Student: A tryptophan sits among the glutamates of a helix at this site on a tissue inhibitor of metalloproteinase from Bacteroidota. How does the nanobody meet it?

The target is: MKTTITTLILLLTISIKSLACECPEYELKELDNESYEWSDLVVIGNVIKTGTNYQIEVTETLKGKIETEIIYGTITTEDGVFDGSSFFPDNKGEYLFYLKRTMKNEKAFYLYSQCLGTRPLNLESYPIPLRTDKSKPELIAETESWIDELRKRKK

The starting nanobody is: QVQLVESGGGLVQAGGSLRLSCAASGFTYPIFSMRWYRQAPGKEREWVAAIYVSGGSTYYADSVKGRFTISRDNAKNTVYLQMNSLKPEDTAVYYCNVFIFTSETYPYAYWGQGTQVTVSA

Folding the sequences together gives this model.
């Protein structure tokens, strides 16, 4: 009886991990290159409202253009479909965002993917939100270097 | 259903050239990017080059930049890796890889079986 219960709990845990871990693995440089190419908009922005209807106060645009200083997040496509990979920030503060534009009732909304490189910039305060073999100090340093590269590309 | 067929591997002397090909078929979603990876004996697999279908952007690992060129035939969903100035250090199994997005935000990767490249001194 105990062995059966333990086996069932283990099987359920494995199933949950498999569903949550379907994202491809990337080297960090590869991840950031893919995220950049995927995005319509890459920004440094301050999350001022969390949750599925999050809001970002954009402080710097690294790719694309914005119409307003505050942009609106969503987790669904134009058709209202949640794909399981779109996500939302849990915490306020400054992030590097890789965003895809979607239109809802003629208003622009933005999505990001939990499988890509969107991340808080205060990484000392958060678990590493990416699948990477980098330590936190390495991730922080490489993120800063990458942002500098994106600033050079923007011209 | 999905197939990735690599070809063009072989034995070549240092300083020589090879061209790898990977034909992709059976995808029900648009291909987003096509990539080459390699794995040498006793080493971890490493990324080599990528090409993005939209815009045609290319990216290279530092170890191959200037010597390798990734390119794509849009009509045939075939990616190529032109390898020039080959070195013994380039000896590896080379893998083709294709990424799709099944929705706006959900990436999936598919892997080929690999093709051997051996560069003799």

Tutor: All structures and outcomes here are computed predictions, not measurements. Numbering is sequential along each chain, without an antibody scheme. That tryptophan, target W38, touches the binder's CDR1 and CDR3 loops. CDR3 also reaches target loop residues P24, D83 and C115, while CDR2 and the framework face target E30, E34 and E37. The best design so far is the baseline, and every swap is in the binder.

Student: What happens with Y106->K and P107->F in CDR3?

Tutor: The variant scores far below the baseline. Y106 originally hydrogen-bonds to target E22, and P107 rests against target P24 and C115. With both replaced there is no reliable binding arrangement, and neither swap can be singled out.

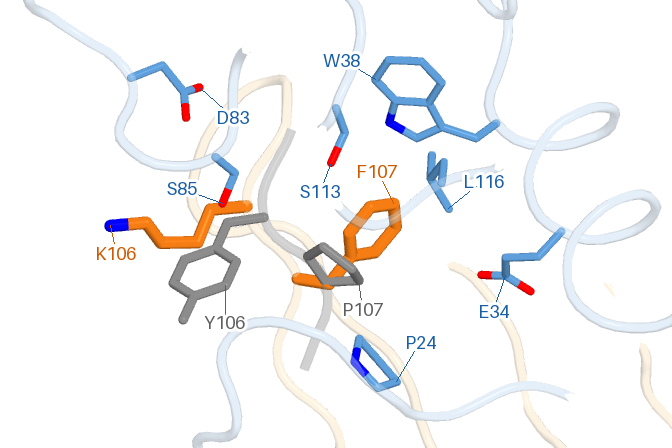
Y106->K and P107->F near target P24, W38 and S85, with old side chains gray, new ones orange and target residues blue. The close-ups each come from a single predicted structure, whose polar contacts are dashed; the discussion ignores those that don't recur across predictions.

Student: And P107->G alone?

Tutor: It also scores far below, and its placement is uncertain. Glycine removes the ring that meets target P24 and C115 and frees the backbone, so proline probably supplies both fit and loop shape.

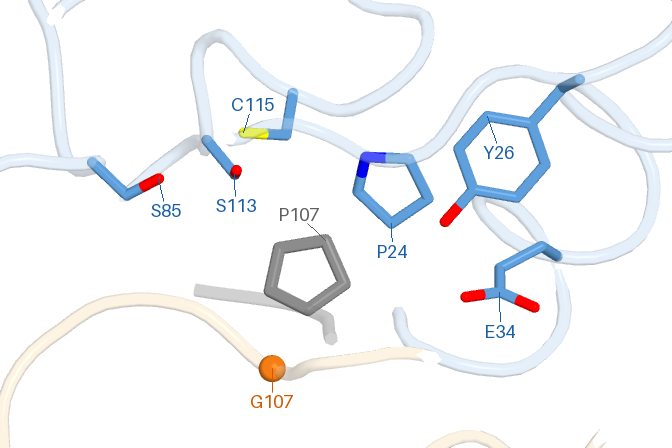
P107->G laid onto the earlier pose, near target P24 and C115.

Student: What about F99->L with S103->G, also in CDR3?

Tutor: This pair scores far above the baseline and replaces it. F99 lies against target P24 and Y26, whereas leucine meets P24 and E34. Glycine gives up serine's hydrogen bond to target D83. The smaller leucine may fit more easily, or glycine may relax the loop, but their effects aren't separated.

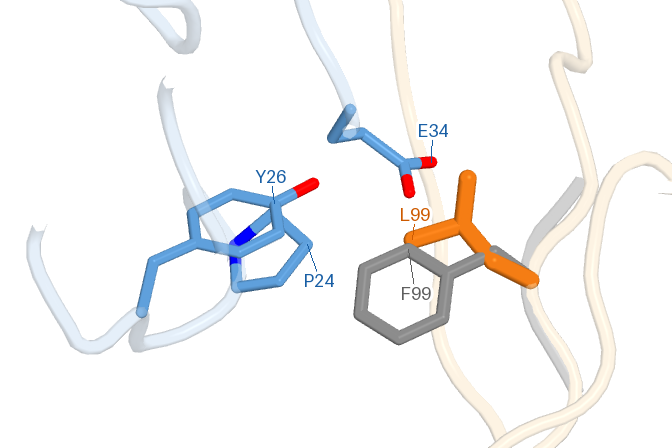
F99->L beside target P24, Y26 and E34.

Student: How does A109->D fare?

Tutor: It scores about level, so alanine stays. Either side chain at this CDR3 position touches target P24, and the added charge finds no partner.

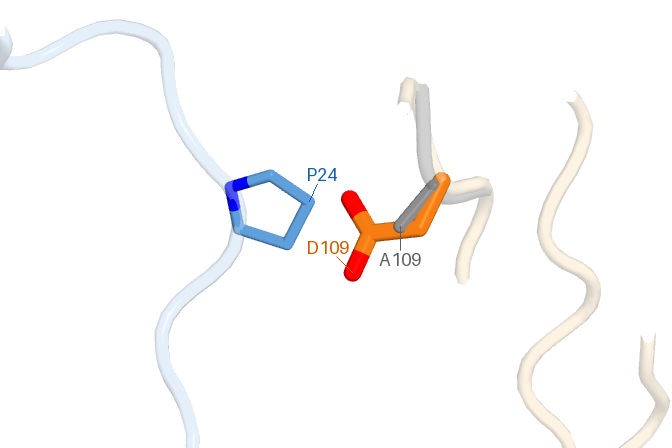
A109->D beside target P24.

Student: And E104->L, in the middle of CDR3?

Tutor: That scores above the baseline and is carried forward. Both residues make backbone hydrogen bonds to target W38 and D83 and lie against target T77 and L111. Leucine plausibly suits the nonpolar L111 better while removing a negative charge near D83. Binder T105 also gains a hydrogen bond to the backbone of target S85.

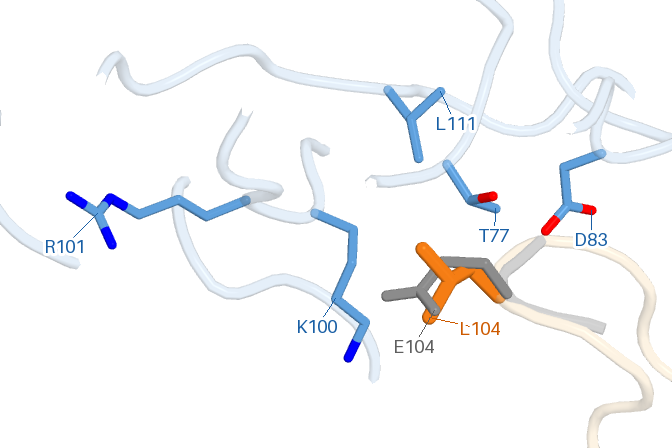
E104->L among target T77, D83 and L111.

Student: What does S33->R do in CDR1?

Tutor: It drops the design far below the baseline. Serine only grazes target E34, and the arginine variant has no dependable placement. A positive charge looks attractive beside glutamate, but there may be no room for so long a side chain.

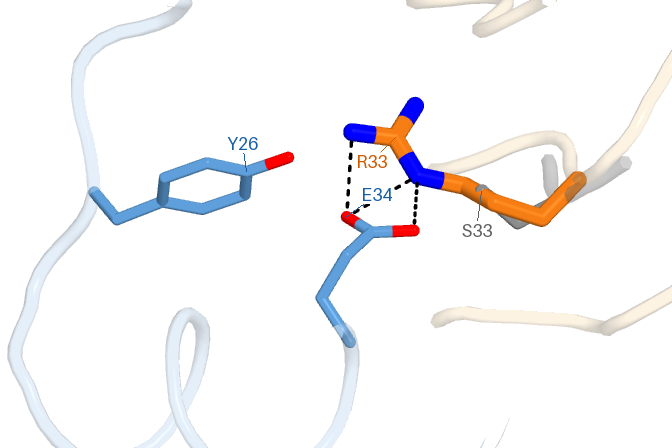
S33->R near target Y26 and E34.

Student: Suppose R35->Y comes with L104->P?

Tutor: Together they score far below, with no convincing complex. Tyrosine cannot reproduce the salt bridge from framework R35 to target E30. Proline constrains a stretch of backbone that bonds to target W38 and D83, and removes its amide hydrogen. Either could be responsible.

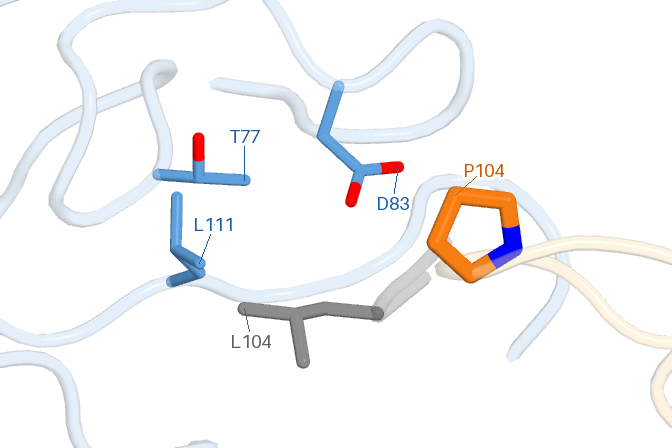
L104->P laid onto the earlier pose, near target T77, D83 and L111.

Student: What about Y52->K and L99->Y?

Tutor: This variant scores far below too, and its contacts can't be trusted. In the baseline, CDR2's Y52 hydrogen-bonds to target E34 and leans on E34 and E37, while L99 meets target Y26 and E34. Lysine may miss the ring's broad contact, and tyrosine may crowd position 99.

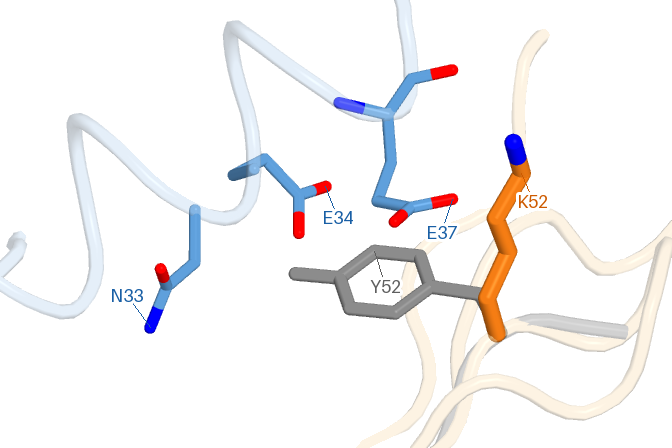
Y52->K laid onto the earlier pose, beside target N33, E34 and E37.

Student: And R35->N with P107->S?

Tutor: The result is far below the baseline, without a settled pose. Asparagine lacks arginine's reach and charge for target E30, and serine lacks proline's ring for target P24 and C115. Both losses could matter.

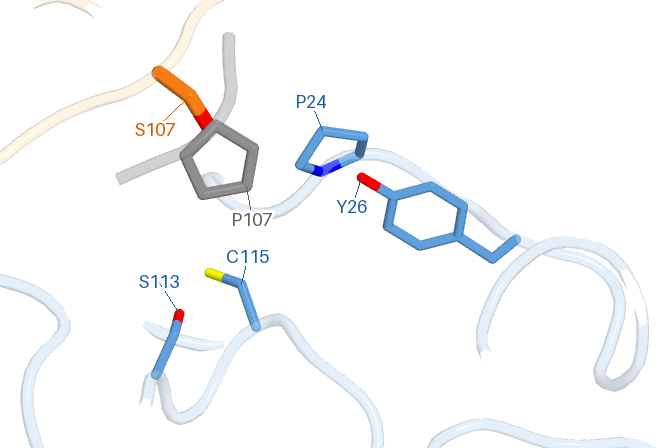
P107->S laid onto the earlier pose, near target P24 and C115.

Student: How about R35->S with Y59->H?

Tutor: Again it scores far below, and where it sits is unclear. Serine cannot form the salt bridge to target E30. CDR2's Y59 lies against target N33, E37 and R153, hydrogen-bonding to the latter two, and histidine may be too short to do likewise.

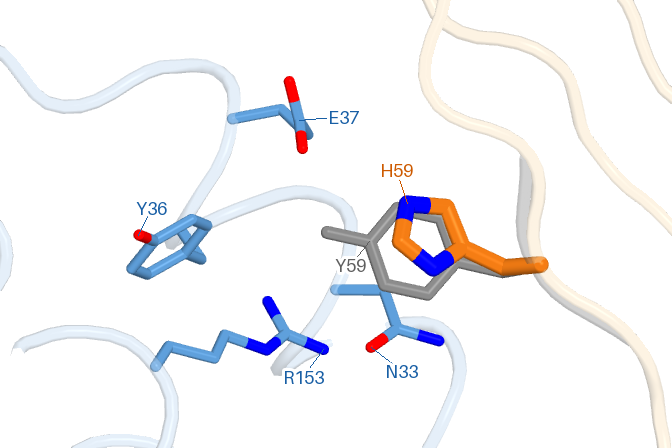
Y59->H laid onto the earlier pose, near target N33, E37 and R153.

Student: What comes of T105->V and Y106->R?

Tutor: They score below the baseline. Valine keeps threonine's packing and backbone bonds but has no hydroxyl to bond with target D83 or the backbone of target S85 and S86. Arginine keeps contact with S85 but loses tyrosine's contacts with target E22 and C115. This pair alone can't apportion the cost.

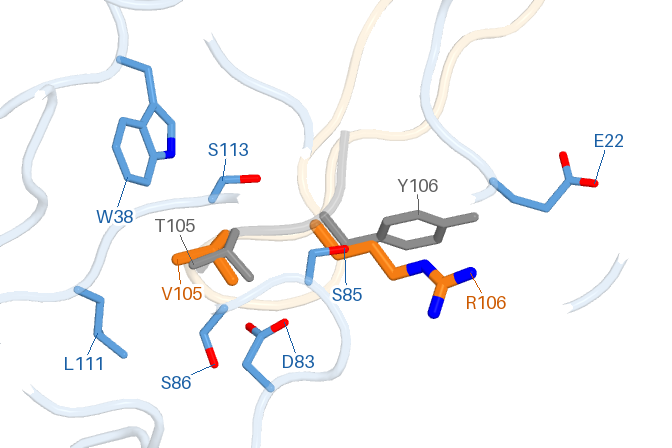
T105->V and Y106->R among target E22, D83, S85 and S86.

Student: And Y106->R paired with G103->S?

Tutor: That combination scores above the baseline, and both swaps are kept. Restoring serine restores its hydrogen bond to target D83, while R106 merely brushes target S85. The recovered bond may explain the gain, though it isn't isolated. Arginine is tolerated here, which points suspicion at valine in the previous variant.

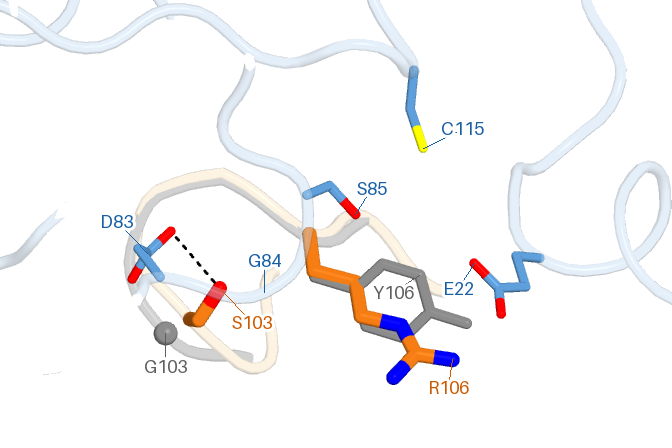
G103->S and Y106->R near target E22, D83 and S85.

Student: What if F32->K and S57->K go in together?

Tutor: The design lands far below the baseline. CDR1's F32 spreads across target E34, E37 and W38; lysine keeps only the W38 packing and bonds to E37's backbone. In CDR2, K57 touches target E37 without serine's hydrogen bond. Binder S33 and R35 gain polar contacts with target E34, but these apparently don't repay the losses.

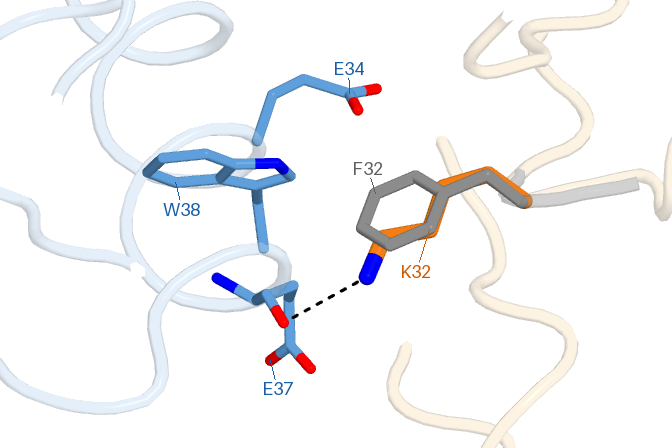
F32->K beside target E34, E37 and W38.

Student: How does P107->K compare?

Tutor: It scores far below. Lysine forms a salt bridge with target E34 and bonds to the backbone of target C115, but leaves target P24. Binder F32 and Y52 each lose an interaction with E34. Proline's compact, rigid shape seems worth more than the new charge pair.

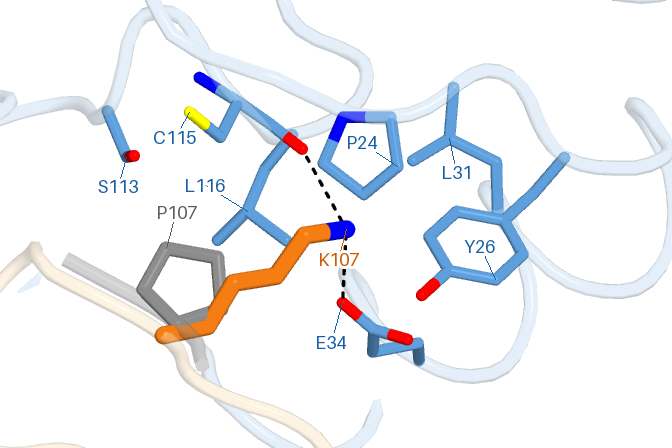
P107->K among target P24, E34, C115 and L116.

Student: And F101->Y in CDR3?

Tutor: It roughly ties the baseline, so phenylalanine stays. Both rings rest on target W38. Tyrosine gains a hydrogen bond to target E34 and loses contact with target L116, perhaps an even trade.

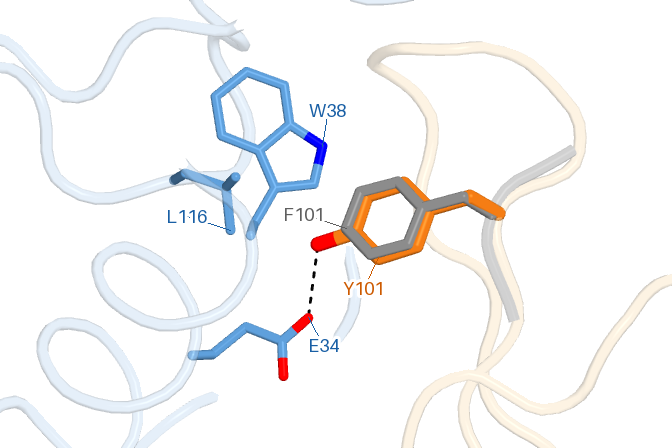
F101->Y near target E34, W38 and L116.

Student: What about S33->A with Y59->D?

Tutor: This scores below the baseline. Alanine loses serine's faint contact with target E34. Aspartate bonds to target N33 but gives up tyrosine's packing and its hydrogen bonds to target E37 and R153. That looks the likelier cost, especially with a negative charge beside an acidic helix, but the swaps aren't separated.

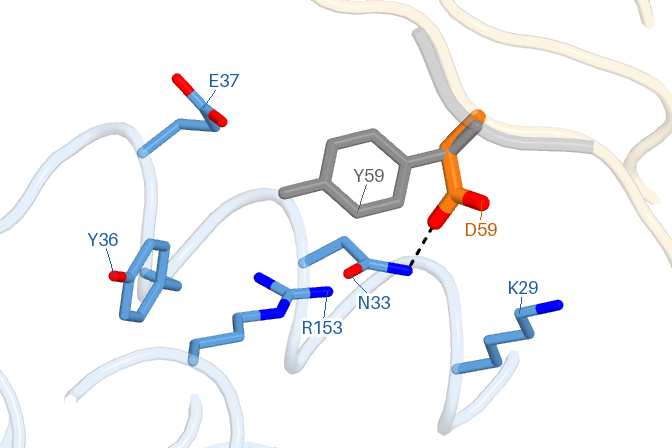
Y59->D near target N33, E37 and R153.

Student: And T105->I by itself?

Tutor: Isoleucine scores below threonine. It adds contact with target W38 and L111 but loses the hydrogen bonds to target D83, S85 and S86, keeping the backbone bond to S113. Binder L104 also loses its bond to D83. As with valine, nonpolar contact seems a poor substitute for the hydroxyl.

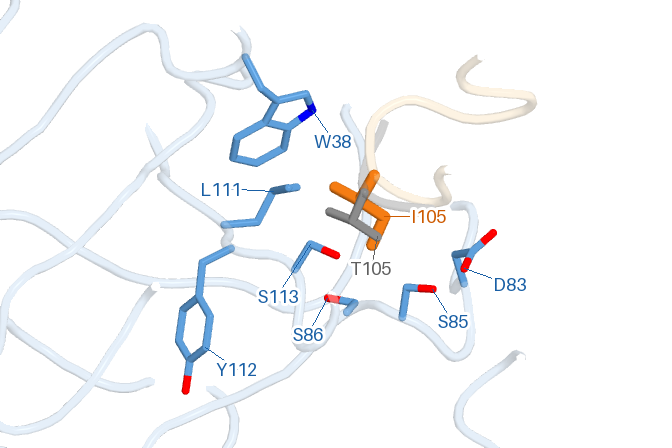
T105->I among target W38, D83, S85, S86 and S113.

Student: Which design comes out best overall?

Tutor: The one carrying F99->L, E104->L and Y106->R, with position 103 back at serine. It scores far above the start, and its interface is predicted with confidence.

Its sequence is: QVQLVESGGGLVQAGGSLRLSCAASGFTYPIFSMRWYRQAPGKEREWVAAIYVSGGSTYYADSVKGRFTISRDNAKNTVYLQMNSLKPEDTAVYYCNVLIFTSLTRPYAYWGQGTQVTVSA

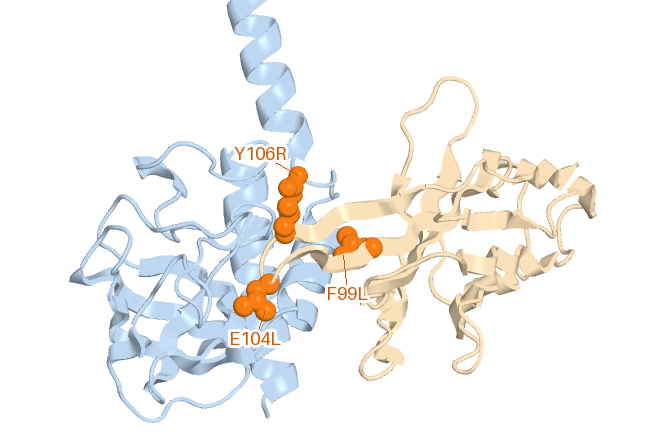
The final complex, with the target pale blue, the binder pale orange and side chains that differ from the start as orange spheres.

Student: So what does this target want from a binder?

Tutor: The predictions favor a CDR3 with proline at 107 against target P24 and C115, and threonine at 105 bonding to target D83, S85 and S86. They prefer leucine to glutamate at 104, beside target L111, and accept either phenylalanine or tyrosine at 101 against target W38. Leucine at 99, serine at 103 and arginine at 106 are supported only through paired swaps.

Along the target's acidic helix, they favor keeping the binder's aromatic F32, Y52 and Y59, the hydroxyl of S57, and the R35 salt bridge to target E30, though this evidence also comes from pairs. They argue against arginine at binder position 33, nonpolar replacements at 105 and removing the proline at 107. They also discourage adding positive charge just because the target is acidic: every variant that trades an interface ring for lysine scores far below its baseline.